# Refining an antibody against a mycobacterial adhesin/hemolysin

The starting design is an antibody Fv, a pair of heavy-chain and light-chain variable domains, that sits on its target mainly through the heavy-chain loops. The target is an adhesin/hemolysin from Mycolicibacterium smegmatis, or possibly one domain of it. All structures and binding effects here are model predictions, not experimental findings.

Target sequence: MDPSNVNNGGKWQAWQQIGYDVDSEVGRQSAASDVVAQIQSQLGSTPAEALPATKWGDRFQVNVPISGPSGDGTLVTVWQVENGVPRMITNFLKVWK

Starting design: VH: EVKLVESGGGLVKPGGSLKLSCAASGFTLEKYYMSWVRQTPEKRLEWVVSIKLNEKAKYLDSVKGRFTVSRDNARNILYLQMTSLRSEDTAMYFCAREVLRILLFYFVMDVWGAGTSVTVSS VL: DVLMTQTPLSLPVSLGDQASISCRSSQTLQKNNGENAVDWFLQKPGQSPKLLIYKSSNRFSGVPDRFSGSGSGTDFTLKISRVEAEDLGVYYCFQRGTDTNTFGGGTKLEIK

Predicted complex (target, then binder):
């Protein structure tokens, strides 16, 4: 799994709330680079929580703290294990006020 | 501060039964896999059982059918029900939390309790 | 079941020495992704075991960098570059690379 593949989809509002510039291509590229660096520095040491399995197998959640330019949030990542390989199946940012 | 505290050990005759408890604090038990590990008087360590969520468990062959691991998630307690006890089951029993390191997809026993002593003697 | 054979059984050292502890499995420890699933624990007197190294070579959080692990296949090694008094105790290897999980017999690190 490559944590650099964090997907923000259509949910840019939470990222904007913690100070990232989501309205320009340069701003979005800068935000992605910063967020990926934070994920890479933290994901390997952050404990995973188990979730109820699905018919496709076991699932886990990893909550990654993110420090934005003007606020903090938690990137919630959900992982599905297939053939012994974890795959991130969803992520979203929760903002702390 | 994650903490595990075992209790329920004691002296029991061969063929008897005991139920061990492992009280968890500082984390939600139902979100983690758990294990029991025992240490014999000769200081050898033996893995006894690991449990996933909802009672899917894998046992050491010599205890299979005699020991049952279970959870009370409302009380945040892990149990080990032991029956048909033998002298070979004499040990200090530890519970341990299993934590997944997602990038390596590898479980580690990161926190252990202090243990509870079981003696099986006639 | 996989046998994990530790050598030596007892390792007397002076403070500041290098120490090397060996663990050999009776069969190759493999999972689908080629991982070497051996962990190392230290048990100090009167305490429960504490994790030092996982998956052969990864130091657990808070473990000093004087501890290192290596190995693959059947042969695994724990090294301490400069032994300190807090390192004394019994070291155990542990495998989770098969259907069952097994510990080595232990190596007591003690002062000469």
């Amino acid at each position: 799994m490559d944590p650099s593949n964090v997907n923000n989809g259509g949910k840019w509002q939470a990222w904007q709330q913690i100070g990232y510039d989501v309205d320009s291509e340069v701003g979005r590229q800068s935000a992605a680079s910063d967020v990926v660096a934070q994920i890479q520095s933290q994901l390997g040491s952050t404990p995973a929580e188990a979730l109820p399995a699905t018919k496709w197998g076991d699932r886990f959640q990893v909550n990654v703290p993110i420090s934005g330019p003007s606020g903090d949030g938690t990137l919630v990542t959900v992982w599905q294990v297939e053939n012994g390989v974890p795959r991130m199946i969803t992520n979203f940012l929760k903002v702390w006020k | 501060e994650v903490k595990l505290v075992e209790s329920g050990g004691g002296l029991v005759k061969p063929g008897g039964s005991l139920k061990l408890s492992c009280a968890a604090s500082g984390f939600t038990l139902e979100k983690y896999y758990m294990s029991w590990v025992r240490q014999t008087p000769e200081k050898r360590l033996e893995w006894v059982v690991s449990i996933k969520l909802n009672e899917k468990a894998k046992y050491l062959d010599s205890v299979k059918g005699r020991f049952t691991v279970s959870r009370d998630n409302a009380r945040n307690i892990l149990y080990l029900q032991m029956t048909s006890l033998r002298s070979e089951d004499t040990a200090m029993y530890f519970c341990a939390r299993e934590v997944l390191r997602i990038l390596l997809f590898y479980f580690v026993m990161d926190v252990w309790g202090a243990g509870t002593s079981v003696t099986v003697s006639s | 079941d996989v046998l994990m054979t530790q050598t030596p059984l007892s390792l007397p050292v002076s403070l500041g020495d290098q120490a090397s502890i060996s663990c050999r499995s009776s069969q190759t420890l493999q999972k689908n992704n080629g991982e070497n699933a051996v962990d190392w624990f230290l048990q100090k007197p009167g305490q429960s075991p504490k994790l030092l190294i996982y998956k052969s070579s990864n130091r657990f959080s808070g473990v000093p960098d004087r501890f290192s692990g290596s190995g693959s296949g059947t042969d695994f090694t724990l090294k301490i570059s400069r032994v300190e008094a807090e390192d004394l105790g019994v070291y155990y290897c542990f495998q989770r690379g098969t259907d069952t999980n097994t510990f080595g017999g232990g190596t007591k690190l003690e002062i000469k």

Residues are numbered sequentially along each chain, not by an antibody scheme. Heavy-chain CDR-H3 lies across a hydrophobic patch on the target's strands (Phe60, Val62, Trp79, Val81 and Pro86) and along a target loop running from Leu43 to Ala50. CDR-H1 and CDR-H2 form salt bridges with target Glu49 and Asp58, while light-chain Asn33 hydrogen-bonds to the backbone of target Gly84.

Each variant is compared with the template, the best design so far, which is initially the starting design.

## Heavy-chain Ile102Thr and Leu103Asn

Problem: If Ile102Thr and Leu103Asn are made together, does predicted binding suffer?

Solution: Yes, severely, and the template stays. In CDR-H3, Ile102 nestles among target Leu43, Val62, Trp79 and Pro86, while Leu103 meets Leu43 and Gly44. The variant cannot be placed reliably on the target. More polar side chains probably suit this oily surface poorly, though neither replacement can be blamed individually.

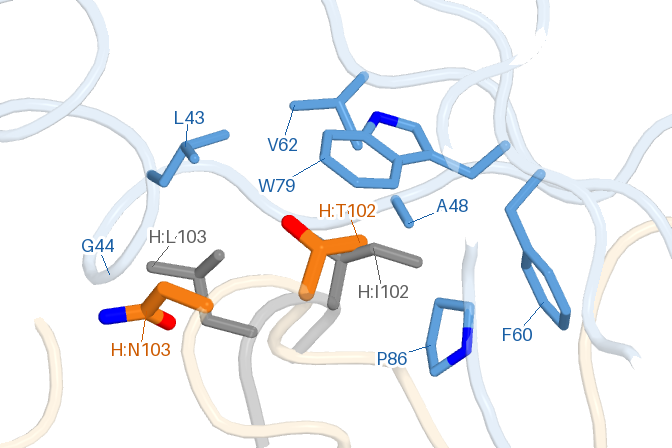
Heavy-chain Ile102Thr and Leu103Asn near target Leu43, Val62, Trp79 and Pro86, with old side chains gray, new ones orange and target residues blue. Dashes in these pictures mark polar contacts in a single prediction; the description keeps to bonds found in a majority of the models.

## Heavy-chain Lys31Gln

Problem: True or false: Lys31Gln strengthens predicted binding.

Solution: False; predicted binding gets weaker, so Lys31 remains. Glutamine at this CDR-H1 position still touches target Glu49 and keeps the backbone hydrogen bond with target Ala50. Being neutral, however, it cannot form lysine's salt bridge with Glu49, which is the likely cost.

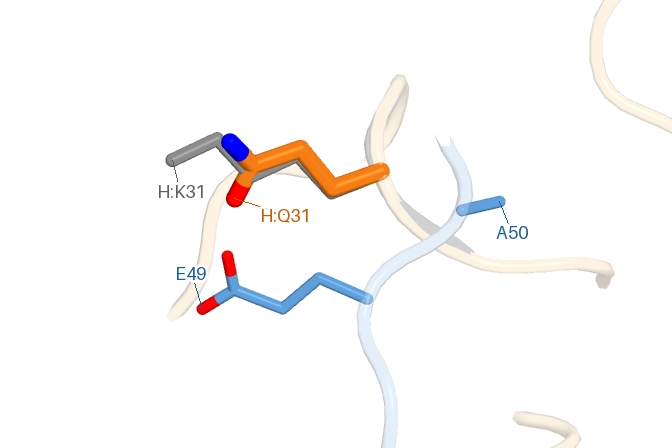
Heavy-chain Lys31Gln beside target Glu49 and Ala50.

## Heavy-chain Phe107Tyr

Problem: Does Phe107Tyr improve complementarity at the interface?

Solution: No, predicted binding is essentially unchanged, and the template stays. Phe107 in CDR-H3 rests against target Phe60, which tyrosine only grazes. Meanwhile heavy-chain Ile102 and Phe105 gain contact with Phe60, and heavy-chain Leu103 reaches target Trp79. These gains may offset the looser fit of the ring.

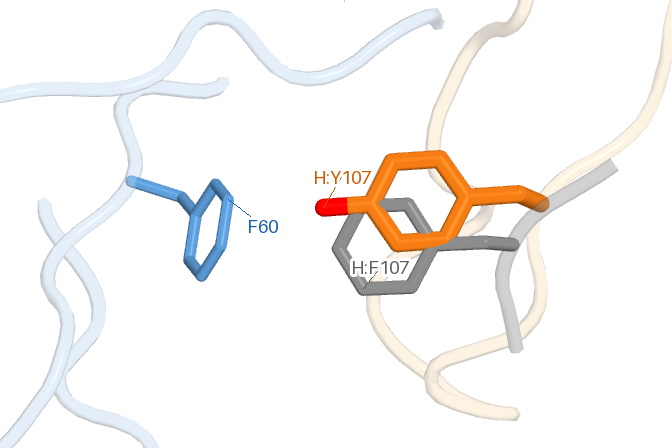
Heavy-chain Phe107Tyr beside target Phe60.

## Heavy-chain Lys52Ser

Problem: Does Lys52Ser improve predicted binding, or is it a liability?

Solution: It is a large predicted liability and is dropped. Lys52 in CDR-H2 forms a salt bridge with target Asp58; with serine, no dependable binding arrangement emerges. Serine has neither the charge nor the reach of lysine, which suggests that this ion pair helps anchor the antibody.

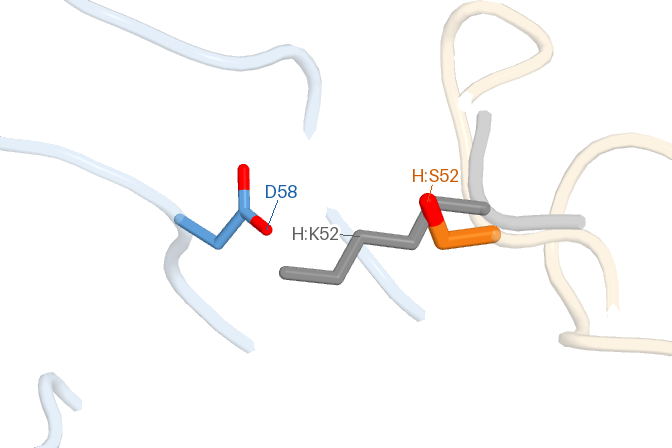
Heavy-chain Lys52Ser beside target Asp58.

## Heavy-chain Arg101Tyr

Problem: In short, what is the expected effect of Arg101Tyr on binding?

Solution: It is expected to enhance binding, and the variant becomes the template. Arg101 in CDR-H3 touches target Ser45 and hydrogen-bonds to its backbone. Tyrosine gives up that bond but lies along target Ser45, Thr46 and Pro47, and heavy-chain Ile102 gains contact with target Phe60. A broad ring seems to suit this uncharged stretch better than a flexible, charged side chain.

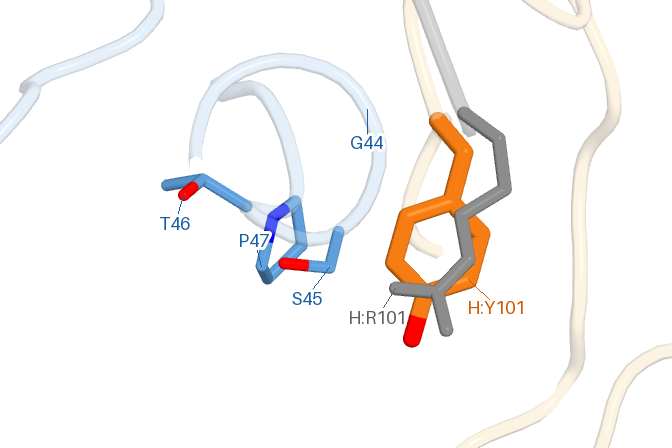
Heavy-chain Arg101Tyr along target Gly44, Ser45, Thr46 and Pro47.

## Heavy-chain Lys31Arg

Problem: How does Lys31Arg change predicted binding?

Solution: It leaves predicted binding about as it is, so the template keeps lysine. Arginine preserves the contact and salt bridge with target Glu49, along with the backbone hydrogen bond to target Ala50. Taken with the glutamine variant, this suggests that positive charge matters more here than exact shape.

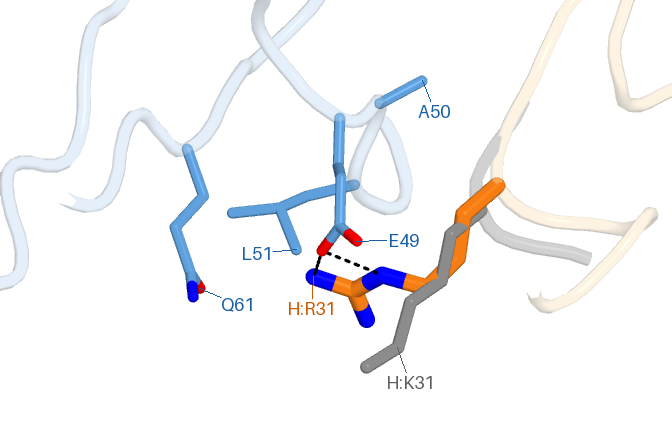
Heavy-chain Lys31Arg near target Glu49, Ala50, Leu51 and Gln61.

## Heavy-chain Tyr33Arg and Leu100Ser

Problem: If Tyr33Arg and Leu100Ser are combined, does predicted binding suffer?

Solution: Yes, greatly, and neither is kept. Tyr33 in CDR-H1 and Leu100 in CDR-H3 both lean on target Phe60, and Leu100 also touches target Ala48 and shares a backbone hydrogen bond with it. The variant yields no trustworthy model of the complex. Swapping two partners of Phe60 for charged and polar residues plausibly undermines the hydrophobic core, but their separate effects are unknown.

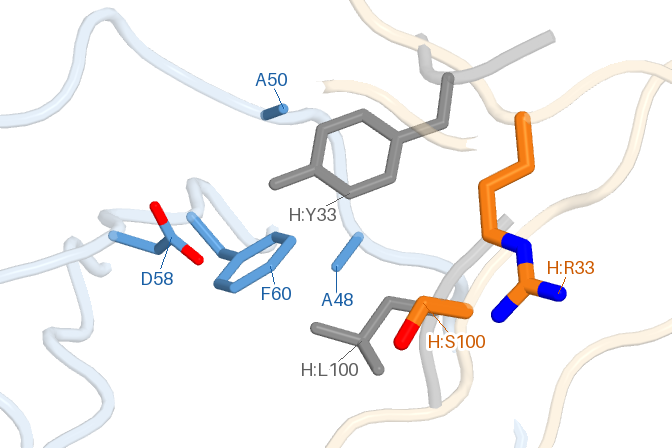
Heavy-chain Tyr33Arg and Leu100Ser near target Ala48, Ala50, Asp58 and Phe60.

## Heavy-chain Leu100Val

Problem: True or false: Leu100Val strengthens predicted binding.

Solution: True, predicted binding improves, and Val100 joins Tyr101 in the template. Valine retains leucine's contacts with target Ala48 and Phe60, including the backbone hydrogen bond to Ala48. The difference appears nearby, where heavy-chain Phe105 gains contact with target Phe60 and Pro86. The smaller hydrophobic side chain may let the loop settle more closely.

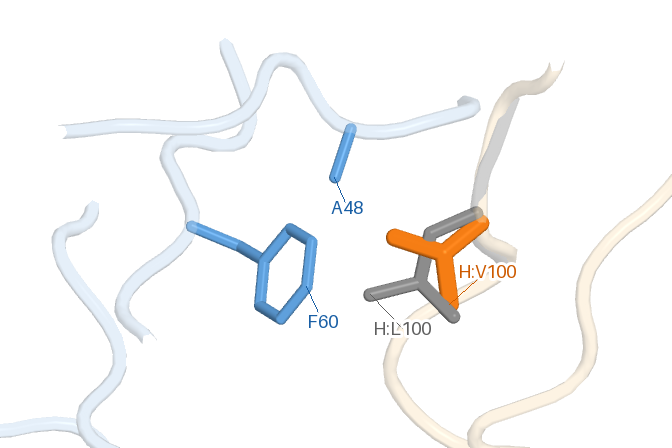
Heavy-chain Leu100Val beside target Ala48 and Phe60.

## Heavy-chain Val100Ile

Problem: Does Val100Ile improve complementarity at the interface?

Solution: No, predicted binding worsens sharply, so Val100 stays. Isoleucine makes the same contacts with target Ala48 and Phe60, but heavy-chain Phe105 loses touch with Phe60. Isoleucine and leucine are each one carbon larger than valine and both fare worse, so space may be tight. The contacts alone do not explain so large a drop.

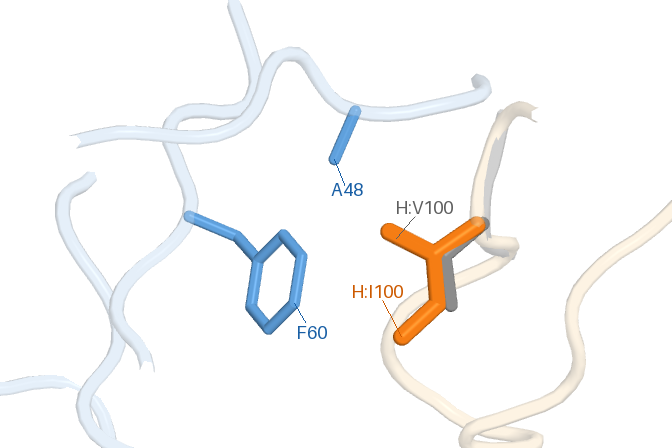
Heavy-chain Val100Ile beside target Ala48 and Phe60.

## Heavy-chain Tyr33Leu

Problem: Does Tyr33Leu improve predicted binding, or is it a liability?

Solution: It is a predicted liability, and Tyr33 remains. Tyrosine touches target Ala50 and Phe60, whereas leucine makes no lasting contact. The salt bridge from heavy-chain Lys52 to target Asp58 also disappears, as do the contacts of heavy-chain Leu53 with target Leu51 and heavy-chain Leu103 with target Gly44. Hydrophobicity alone seems insufficient; the ring may both span the gap and steady its neighbors.

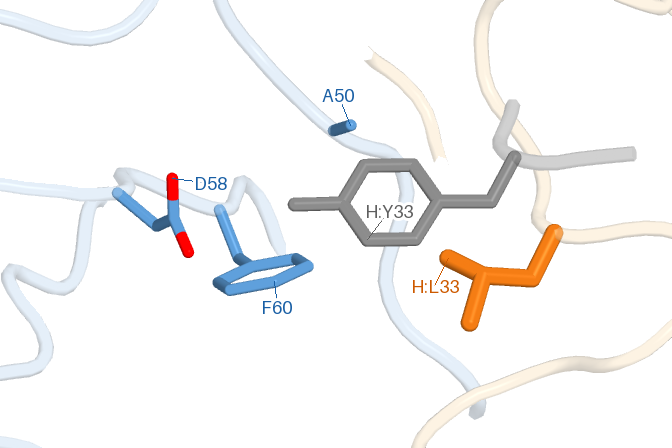
Heavy-chain Tyr33Leu near target Ala50, Asp58 and Phe60.

## Heavy-chain Phe107Asp

Problem: Briefly, what is the expected effect of Phe107Asp on binding?

Solution: It is expected to diminish binding greatly and is not kept. Aspartate loses the contact with target Phe60, and the antibody shifts. Heavy-chain Lys31 gives up its hold on target Glu49, salt bridge included, and trades its backbone hydrogen bond with Ala50 for a simple contact. Heavy-chain Tyr33 and Leu53 now touch target Asp58. Since tyrosine is tolerated at 107, a short, charged side chain beside Phe60 is the probable trouble.

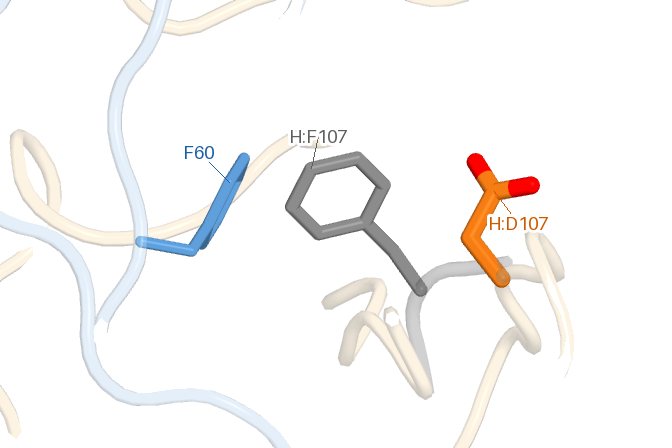
Heavy-chain Phe107Asp beside target Phe60.

## Heavy-chain Tyr32Arg

Problem: How does Tyr32Arg change predicted binding?

Solution: It makes little predicted difference, and the template stays. Here Tyr32 in CDR-H1 only brushes target Ala48 and Glu49. Arginine lies against Glu49 and hydrogen-bonds to the backbone of Ala48, but forms no salt bridge. The new bond may merely repay the cost of taking a charged group away from water.

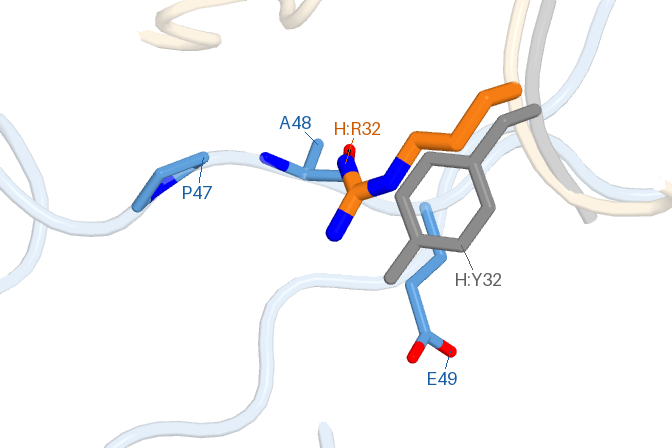
Heavy-chain Tyr32Arg near target Pro47, Ala48 and Glu49.

## Heavy-chain Tyr101Arg

Problem: If Tyr101Arg restores the original residue, does predicted binding suffer?

Solution: Yes, predicted binding weakens, so Tyr101 stays. Arginine touches target Ser45 and hydrogen-bonds to the backbone of Gly44, but abandons Thr46 and Pro47. Heavy-chain Val100 also loses its backbone hydrogen bond with target Ala48. The ring's wider coverage thus appears preferable with either leucine or valine next door.

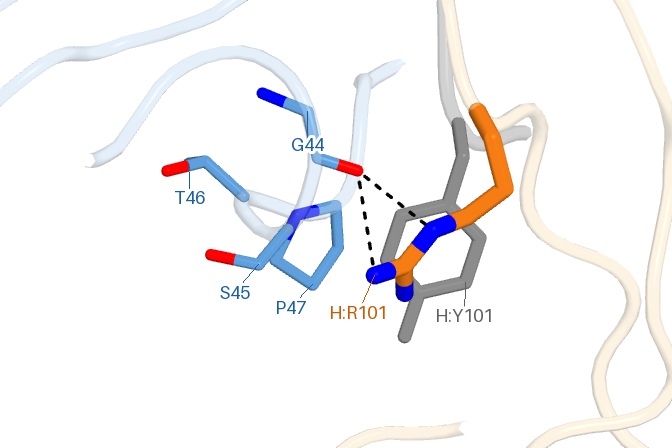
Heavy-chain Tyr101Arg along target Gly44, Ser45, Thr46 and Pro47.

## Heavy-chain Leu103Ile and Phe105Tyr

Problem: True or false: Leu103Ile and Phe105Tyr together strengthen predicted binding.

Solution: True, predicted binding improves, and both CDR-H3 replacements enter the template. Isoleucine keeps leucine's contacts with target Leu43 and Gly44 but loses Trp79. Tyrosine covers the same target residues as phenylalanine: Phe60, Val81, Gly84 and Pro86. Both preserve the largely hydrophobic character of the loop, but the contacts do not explain the gain, and neither replacement can take sole credit.

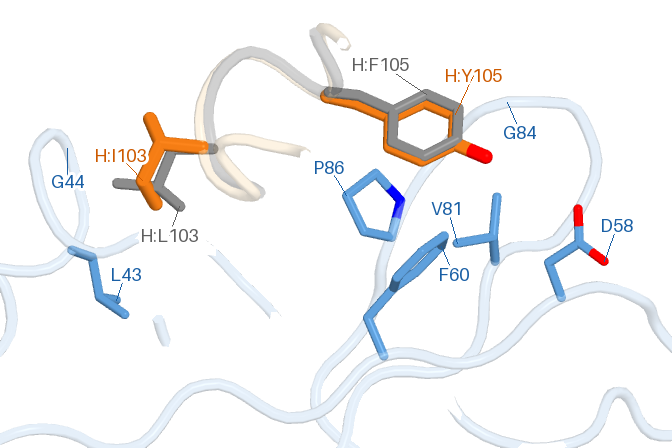
Heavy-chain Leu103Ile and Phe105Tyr near target Leu43, Gly44, Phe60, Val81, Gly84 and Pro86.

## Light-chain Gly34Asn

Problem: Does light-chain Gly34Asn improve complementarity at the interface?

Solution: No, predicted binding is about the same, and Gly34 remains. Neither glycine nor asparagine at this CDR-L1 position makes a persistent contact with the target, so the added amide probably has nothing to engage.

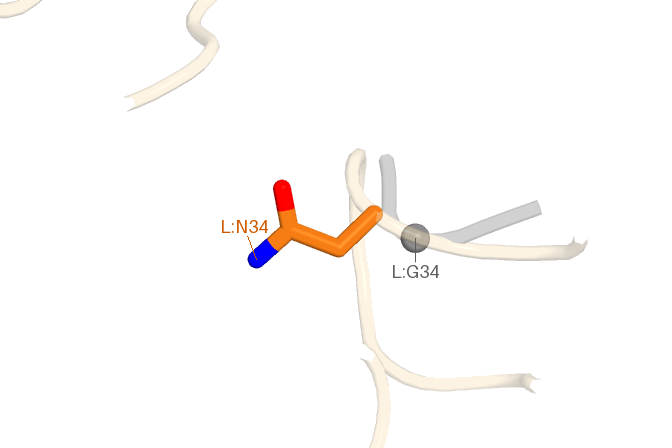
Light-chain Gly34Asn, with no target residue close enough to be drawn.

## The resulting design

The best design overall carries heavy-chain Leu100Val, Arg101Tyr, Leu103Ile and Phe105Tyr, all in CDR-H3. It is predicted to bind far better than the starting design, with moderate confidence in the modelled interface.

Final design: VH: EVKLVESGGGLVKPGGSLKLSCAASGFTLEKYYMSWVRQTPEKRLEWVVSIKLNEKAKYLDSVKGRFTVSRDNARNILYLQMTSLRSEDTAMYFCAREVVYIILYYFVMDVWGAGTSVTVSS VL: DVLMTQTPLSLPVSLGDQASISCRSSQTLQKNNGENAVDWFLQKPGQSPKLLIYKSSNRFSGVPDRFSGSGSGTDFTLKISRVEAEDLGVYYCFQRGTDTNTFGGGTKLEIK

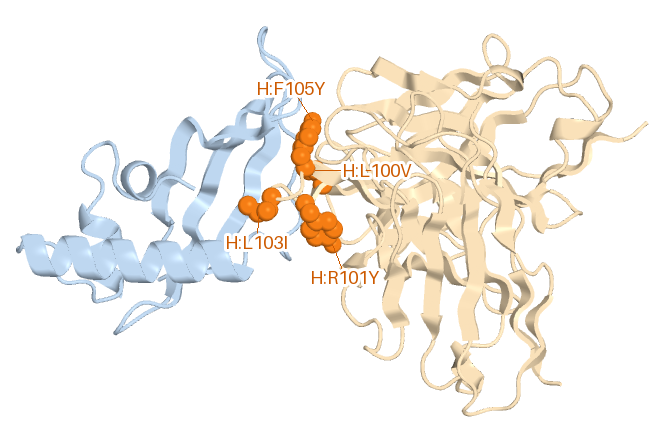
The whole final complex, with the target pale blue, the antibody pale orange and side chains that differ from the start as orange spheres.

## What this target wants from a binder

The predictions favor hydrophobic and aromatic cover for target Phe60 and its neighboring strands. Heavy-chain Tyr33, Val100, Ile102, Tyr105 and Phe107 all converge on Phe60, with Ile102 extending to target Val62, Trp79 and Pro86. Aromatic rings are favored at heavy-chain 33 and 107, and compact valine at 100. Along the target loop, heavy-chain Tyr101 suits Ser45 to Pro47. Heavy-chain Ile103, against target Leu43 and Gly44, is favored as a pair with Tyr105.

Around this core, the predictions favor positive charges facing the target's acids: lysine or arginine at heavy-chain 31 for Glu49, and lysine at 52 for Asp58. Heavy-chain 32 and light-chain 34 tolerate the replacements tried.

The changes to avoid, by these predictions, are removing either salt bridge, enlarging Val100, stripping away the rings at heavy-chain 33, 101 or 107, and putting small polar or charged side chains against the hydrophobic patch.